# Designing a minibinder against a Romboutsia YjcQ family protein

The target, a YjcQ family protein from Romboutsia or possibly one domain of it: MNDIKIKILDKLNFGLNVTYKTSGIERSLFNSIVKELAEDGYVKFTPETNEMFKDDVNNVRITSKGKEFIENYKK

The starting minibinder, 71 residues long: SELERVVDELVSYVEANKDKMLRKSIALYDEAVLLAAWGKEVVNGNYSEEEKKEAVEDIRENFEVIKRLAQ

The two are predicted to dock like this:
Amino acid sequence: MNDIKIKILDKLNFGLNVTYKTSGIERSLFNSIVKELAEDGYVKFTPETNEMFKDDVNNVRITSKGKEFIENYKK
Amino acid sequence: SELERVVDELVSYVEANKDKMLRKSIALYDEAVLLAAWGKEVVNGNYSEEEKKEAVEDIRENFEVIKRLAQ
Repeated sequence: MNDIKIKILDKLNFGLNVTYKTSGIERSLFNSIVKELAEDGYVKFTPETNEMFKDDVNNVRITSKGKEFIENYKK
Repeated sequence: SELERVVDELVSYVEANKDKMLRKSIALYDEAVLLAAWGKEVVNGNYSEEEKKEAVEDIRENFEVIKRLAQ
């Protein structure tokens, strides 16, 4: 788990909205990282329906697995 | 402009409330700093009026979340 993934989970667990705009990283990389977190069961998101922005992730939410992980990581 | 006013308010809030936010969570302060930085980028960049309008809405919404979590 890299530092960017930890930061995303920490923000989501605290109750913040997380988008590429405040990620400090490039948009396509942000989208890819969120998709990786979702594949591992740590987050969920709503896929963008607009074909022009189809790679975007929306409404990123932490799962119970993600909460357990980040809370244990910070101990 | 409305964007400039919103960004100025956010920057002032972050500066005035740094310690309060850090006592809650480093994630909260980090997000607030990054939102302010994004706002400054939109103010100073070559963004369209529609992009600036969207930025105002995004900043206002997330600024309210930040203020609520900082309480």

The target site combines helical residues (Lys7, Asp10, Lys11, Phe14, Lys21, Thr22 and Lys74) with a loop of Gly15, Leu16 and Asn17. It offers a hydrophobic patch at Phe14 and Leu16 among polar and charged groups, many of them lysines. The binder meets it mainly with helices 2 and 3.

All structures and outcomes here are computed, and none comes from an assay. Each design is made from the running best and compared with it.

## D30Y/D58N

Before we order D30Y/D58N, is it predicted to hurt binding? Yes, severely.

In the starting binder, Asp30 on helix 2 forms a salt bridge with target Lys11, and Asp58 on helix 3 forms one with target Lys21. The substitutions remove both charges, and the variant cannot be placed reliably on the target. Lost attraction to the lysines is a plausible cause, though neither substitution is isolated.

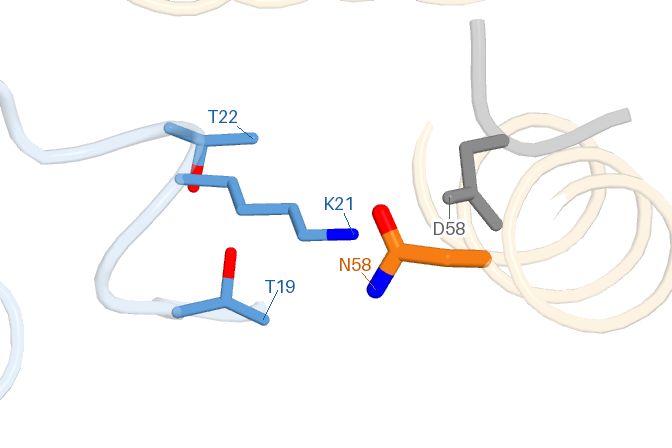
D58N is shown with target Thr19, Lys21 and Thr22, with the old side chain gray, the new one orange and target residues blue. Here and below, any dashes link polar atoms that lie close in one sampled model; the text counts only contacts that most of the models share.

## E31A/L34D/W38Y/N62D

What does E31A/L34D/W38Y/N62D do to predicted affinity? It raises it, and this design becomes the running best.

The binder settles into a shifted pose. On helix 2, Glu31 had a salt bridge to target Lys11, a hydrogen bond to target Thr22 and packing that included target Leu16; Ala31 simply rests against Lys11. Binder Leu34 lay against target Thr22, whereas Asp34 forms salt bridges with target Lys7 and Lys11. Binder Tyr38 keeps the tryptophan's contact with target Lys21 and adds Thr22.

On helix 3, Asp62 retains the asparagine's hydrogen bond to target Asn17, adds one to that residue's backbone and packs against target Leu16 and Asn17. Binder Glu51 also gains a salt bridge to target Lys21, and binder Glu61 a hydrogen bond to target Asn17. Better placement of acidic groups may explain the gain, but the credit belongs to the whole set.

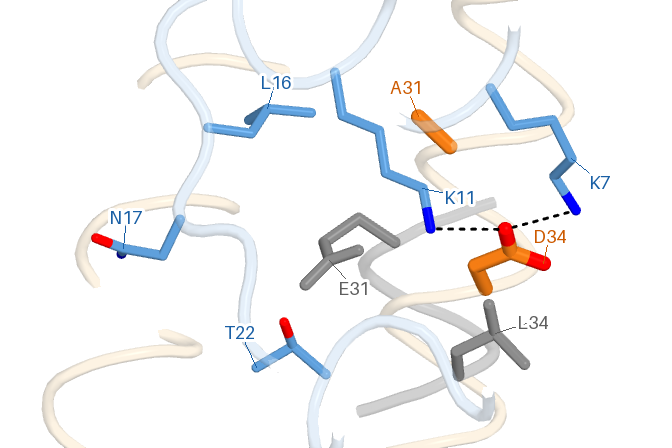
E31A and L34D are shown with target Lys7, Lys11, Leu16, Asn17 and Thr22.

## L28F/D62S

Up, down or flat: where does L28F/D62S take modelled binding? Flat, so the running best stays.

On helix 2, Phe28 lies against target Phe14 as leucine did. Binder Ser62 loses the aspartate's hydrogen bonds and only grazes target Leu16 and Asn17, while binder Asp58 picks up a hydrogen bond to that asparagine. This bond or the new ring may offset the loss.

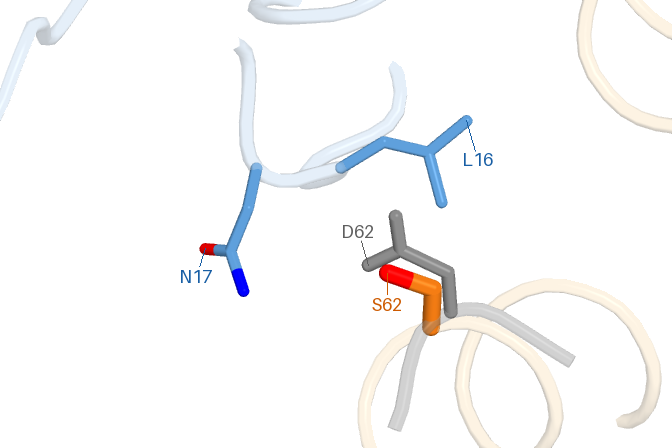
D62S is shown with target Leu16 and Asn17.

## D58F

Would D58F be a step backward for this binder? Yes, predicted binding worsens.

Binder Asp58 only brushes target Asn17, whereas Phe58 packs against target Lys21. The pose moves, however, and binder Asp34 loses its salt bridge to target Lys7 and its packing against Lys11. The bulky ring seems to gain its contact at the expense of more useful ones.

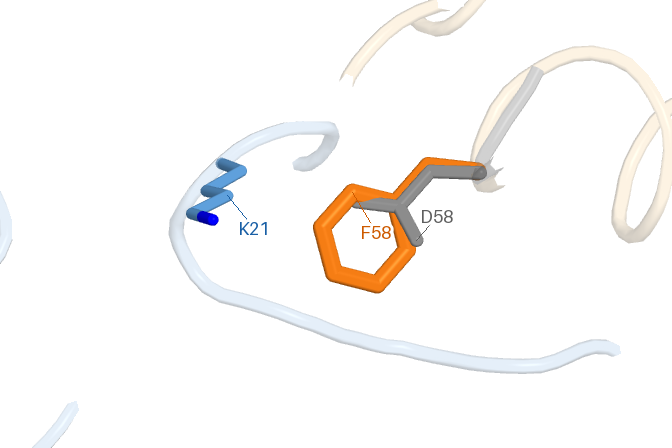
D58F is shown with target Lys21, with the old binder laid onto the new pose.

## K20R/F63L

Before K20R/F63L goes on the order sheet, should we expect it to hurt binding? No, it is predicted to help, and both substitutions join the running best.

Binder positions 20, on helix 1, and 63, on helix 3, make no lasting contact with the target before or after. One keeps its positive charge and the other stays hydrophobic. The contacts do not explain the gain.

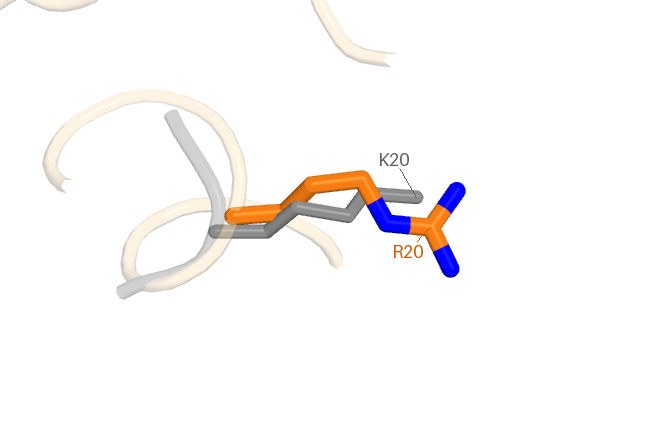
K20R is shown with no target residue near enough to draw.

## A16S

What does A16S do to computed affinity? It lowers it.

Ala16, on binder helix 1, has no stable target contact, and the more polar serine just grazes target Lys74. Binder Arg23 gains a salt bridge to target Asp10 and hydrogen bonds to the backbone of target Ile70 and Tyr73. These additions leave the decline unexplained, and show that extra contacts need not improve a design.

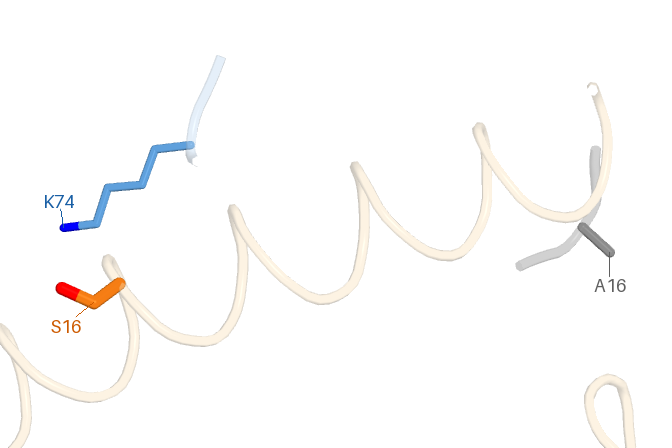
A16S is shown with target Lys74, with the old binder laid onto the new pose.

## A27W/D62S

Does predicted binding go up, go down or stay flat with A27W/D62S? It goes down.

Ala27, on binder helix 2, sits against target Asp10 and Phe14. Tryptophan keeps these partners and extends to target Ile6, Tyr73 and Lys74. Binder Ser62 again gives up hydrogen bonds to target Asn17 as binder Asp58 gains one, and binder Ile66 loses target Leu16. Since D62S was tolerated alongside L28F, suspicion falls on the large tryptophan, although it is not tested alone.

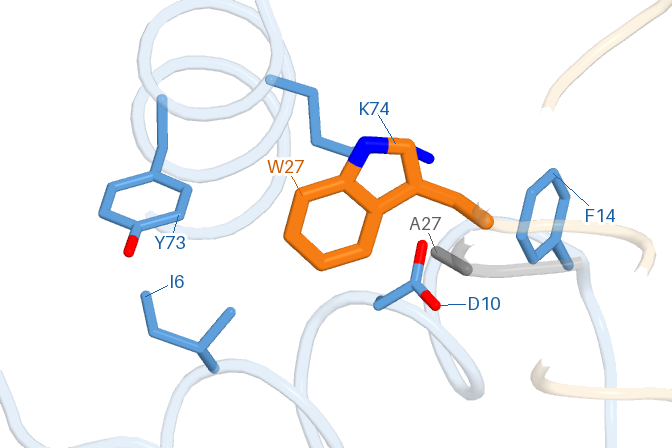
A27W is shown with target Ile6, Asp10, Phe14, Tyr73 and Lys74.

## D58I

Would D58I be a step backward? No, it is a predicted step forward, and it enters the running best.

Binder Asp58 scarcely reaches target Asn17 and Thr22, while isoleucine packs against both. The design improves even though binder Glu61 loses its hydrogen bond to target Asn17. Phenylalanine fared worse at this position, so the benefit probably depends on isoleucine's compact, branched shape as well as its hydrophobicity.

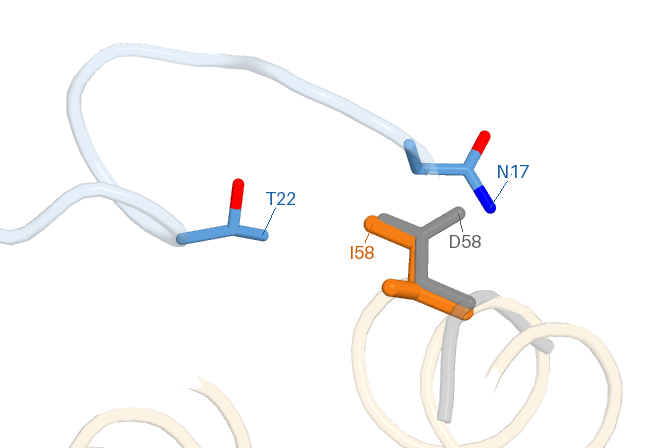
D58I is shown with target Asn17 and Thr22.

## A31D/Y38D/I66F/L69F

Before we order A31D/Y38D/I66F/L69F, does it hurt modelled binding? Yes, badly.

In the running best, Ala31 contacts target Lys11, Tyr38 target Lys21 and Thr22, Ile66 target Leu16, and Leu69 target Phe14. The variant puts charges at the helix 2 positions and larger rings at the helix 3 positions, and no dependable pose emerges. Disrupted packing is a reasonable guess, but the blame cannot be divided.

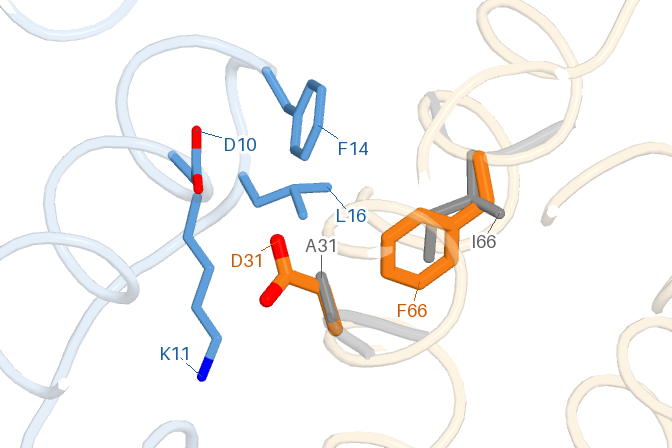
A31D and I66F are shown with target Asp10, Lys11, Phe14 and Leu16, with the variant laid onto the earlier design's pose.

## D34W/I58L

What does D34W/I58L do to expected affinity? It lowers it sharply.

Binder Trp34 cannot make the aspartate's salt bridges to target Lys7 and Lys11, and lies against target Ser23 and Gly24 instead. Binder Leu58 keeps target Thr22 but loses Asn17, and binder Glu51 loses its salt bridge to target Lys21. The missing charge pairs likely matter, though the changed branching at position 58 may contribute.

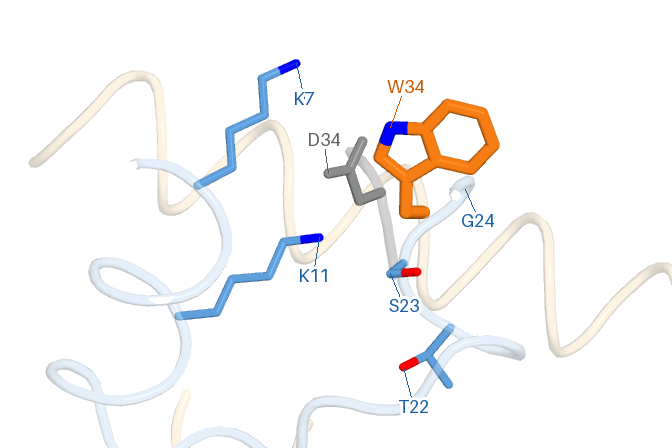
D34W is shown with target Lys7, Lys11, Thr22, Ser23 and Gly24.

## A27H/Y38Q/E54Q/L69F

Up, down or flat: how does predicted binding move with A27H/Y38Q/E54Q/L69F? Far down.

Binder Ala27 and Leu69, both against target Phe14, become bulkier. Binder Tyr38 loses the ring at its contact with target Lys21 and Thr22, and Glu54 on helix 3, which only skims that lysine, loses its charge. Crowding and lost packing may combine, but the variant's placement is too uncertain to tell.

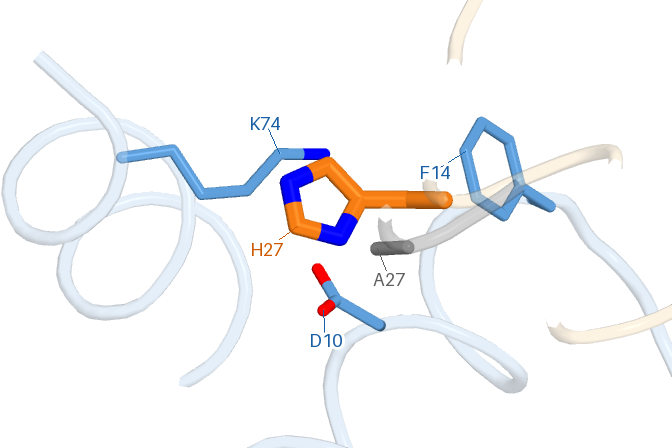
A27H is shown with target Asp10, Phe14 and Lys74.

## V65F

Would V65F set this binder back? Yes, computed binding worsens greatly.

Val65, on binder helix 3, packs against target Leu16. Phenylalanine, though larger, makes only glancing contact with target Gly15 and Leu16. Along helix 2, Ala27 trades target Phe14 for Lys11, Ala31 trades target Lys11 for Leu16, and Asp34 loses its salt bridge to target Lys7. The ring apparently cannot fit where valine does.

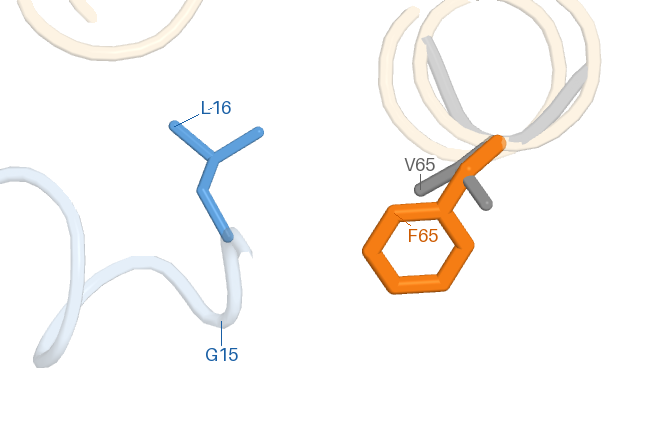
V65F is shown with target Gly15 and Leu16, with the old binder laid onto the new pose.

## I66Y

Before I66Y goes on the order sheet, is it expected to hurt? Yes, predicted binding suffers.

Tyr66, on binder helix 3, still contacts target Leu16 as isoleucine did, but the pose changes. As with V65F, binder Ala27 leaves target Phe14 and binder Asp34 loses its salt bridge to target Lys7. Aromatic bulk beside the target loop seems to displace helix 2.

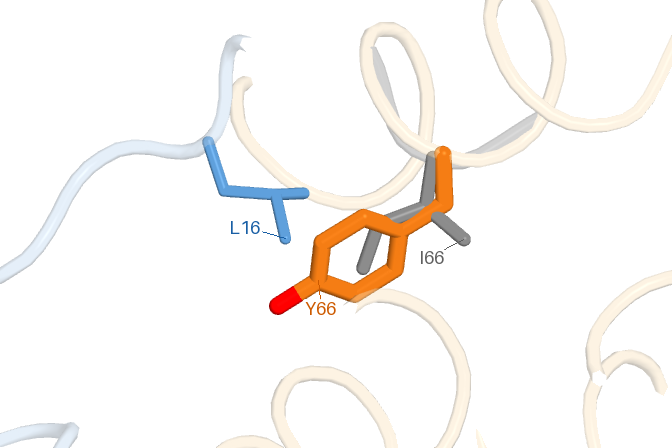
I66Y is shown with target Leu16, with the old binder laid onto the new pose.

## I66L

What does I66L do to modelled affinity? Nothing meaningful, so the running best keeps Ile66.

Leucine and isoleucine both pack against target Leu16. Taken with the tyrosine result, this suggests that the position tolerates different branching when size and aliphatic character are preserved.

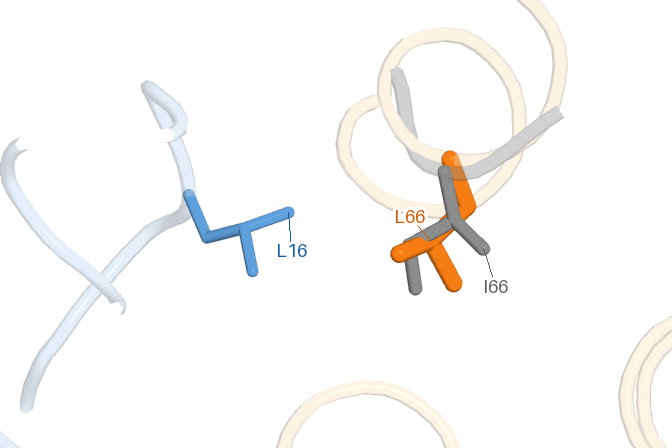
I66L is shown with target Leu16.

## E51V

Is predicted binding up, down or flat with E51V? Flat, and the substitution is not kept.

Glu51, on binder helix 3, forms a salt bridge with target Lys21, which valine hardly reaches. That pairing appears dispensable, perhaps because water competes for the charged groups.

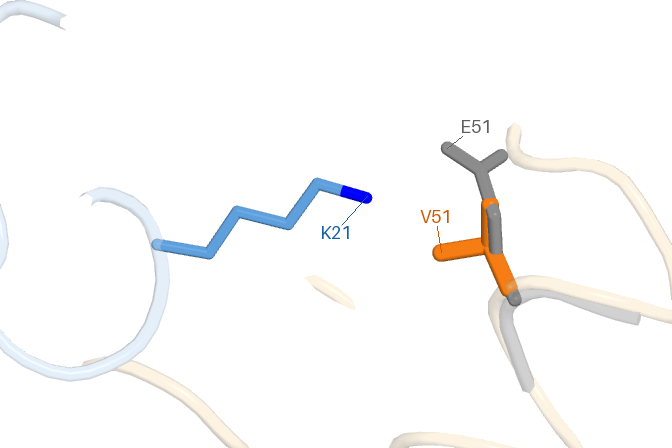
E51V is shown with target Lys21.

## A27Q/L28M/Y38W/D62Q

Would A27Q/L28M/Y38W/D62Q be a step backward? Yes, a large one in predicted binding.

Binder Ala27 and Leu28, beside target Phe14, become longer and more flexible. Binder Tyr38, against target Lys21 and Thr22, reverts to tryptophan, and a longer, neutral glutamine replaces the Asp62 that hydrogen bonds to target Asn17. No trustworthy pose results, so the new contacts and each substitution's share of the loss are unknown.

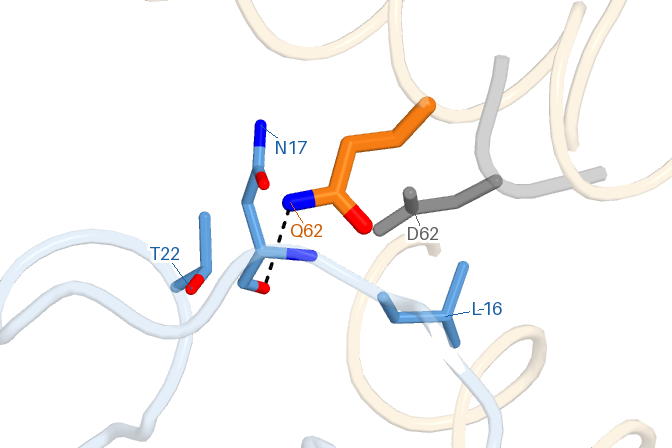
D62Q is shown with target Leu16, Asn17 and Thr22.

## L28H/D34Q/E51L/I66V

Before we order L28H/D34Q/E51L/I66V, is it predicted to hurt binding? Yes, by a wide margin.

Binder His28 keeps leucine's contact with target Phe14, but binder Gln34 offers only a hydrogen bond to target Lys11 in place of salt bridges to Lys7 and Lys11. Binder Leu51 loses the salt bridge to target Lys21, the shorter Val66 nearly loses target Leu16, and binder Ala27 leaves target Asp10. Because E51V was neutral, the charge lost at position 34 is a likelier cause than that at 51, though thinner packing may also count.

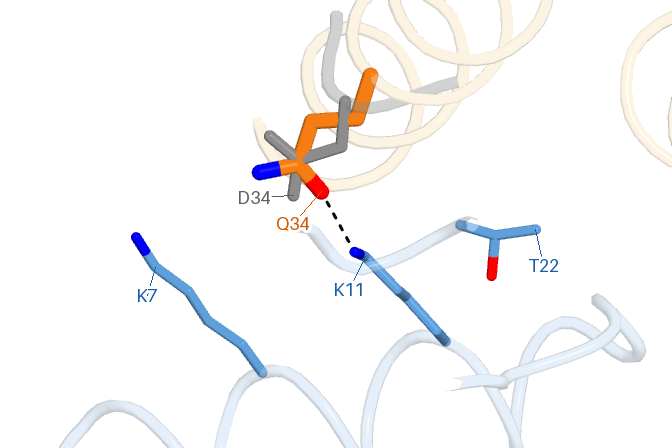
D34Q is shown with target Lys7, Lys11 and Thr22.

## The final design and what the target wants

The overall best is the design completed by D58I. It carries K20R/E31A/L34D/W38Y/D58I/N62D/F63L, has a confidently modelled interface and is predicted to bind far better than the start.

Its sequence: SELERVVDELVSYVEANKDRMLRKSIALYDAAVDLAAYGKEVVNGNYSEEEKKEAVEIIREDLEVIKRLAQ

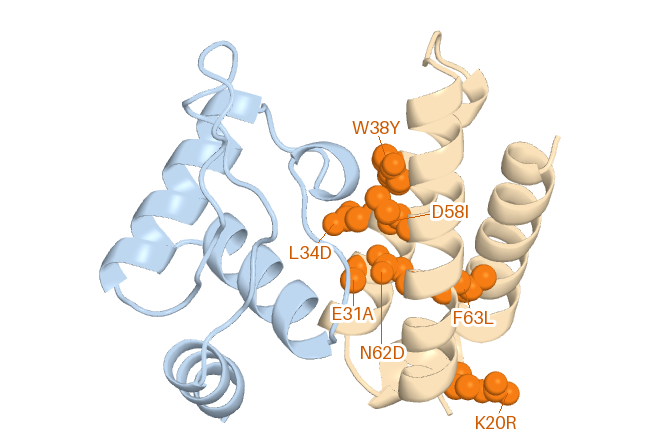
The final complex is shown with the target pale blue, the binder pale orange and side chains that differ from the start as orange spheres.

On binder helix 2, the predictions favor aspartate at 34, facing target Lys7 and Lys11, and tyrosine at 38, against target Lys21 and Thr22. They also favor small residues at 27 and 31, and a hydrophobic residue at 28 against target Phe14. These preferences are inferred from combined substitutions.

On helix 3, they favor compact aliphatic side chains: isoleucine at 58 against target Asn17 and Thr22, and valine at 65 with isoleucine or leucine at 66 against target Leu16. Binder Leu69 covers target Phe14, and binder Asp62 hydrogen bonds to target Asn17, although serine is tolerated there alongside L28F. The salt bridge from binder Glu51 appears optional, while K20R/F63L helps without steady target contact.

The predictions argue against aromatic rings at binder positions 58, 65 and 66 and, less directly, against bulk at 27 or removing the charge at 34. A new contact is best judged by what happens across the whole interface, especially whether binder Asp34 stays paired with the target's lysines.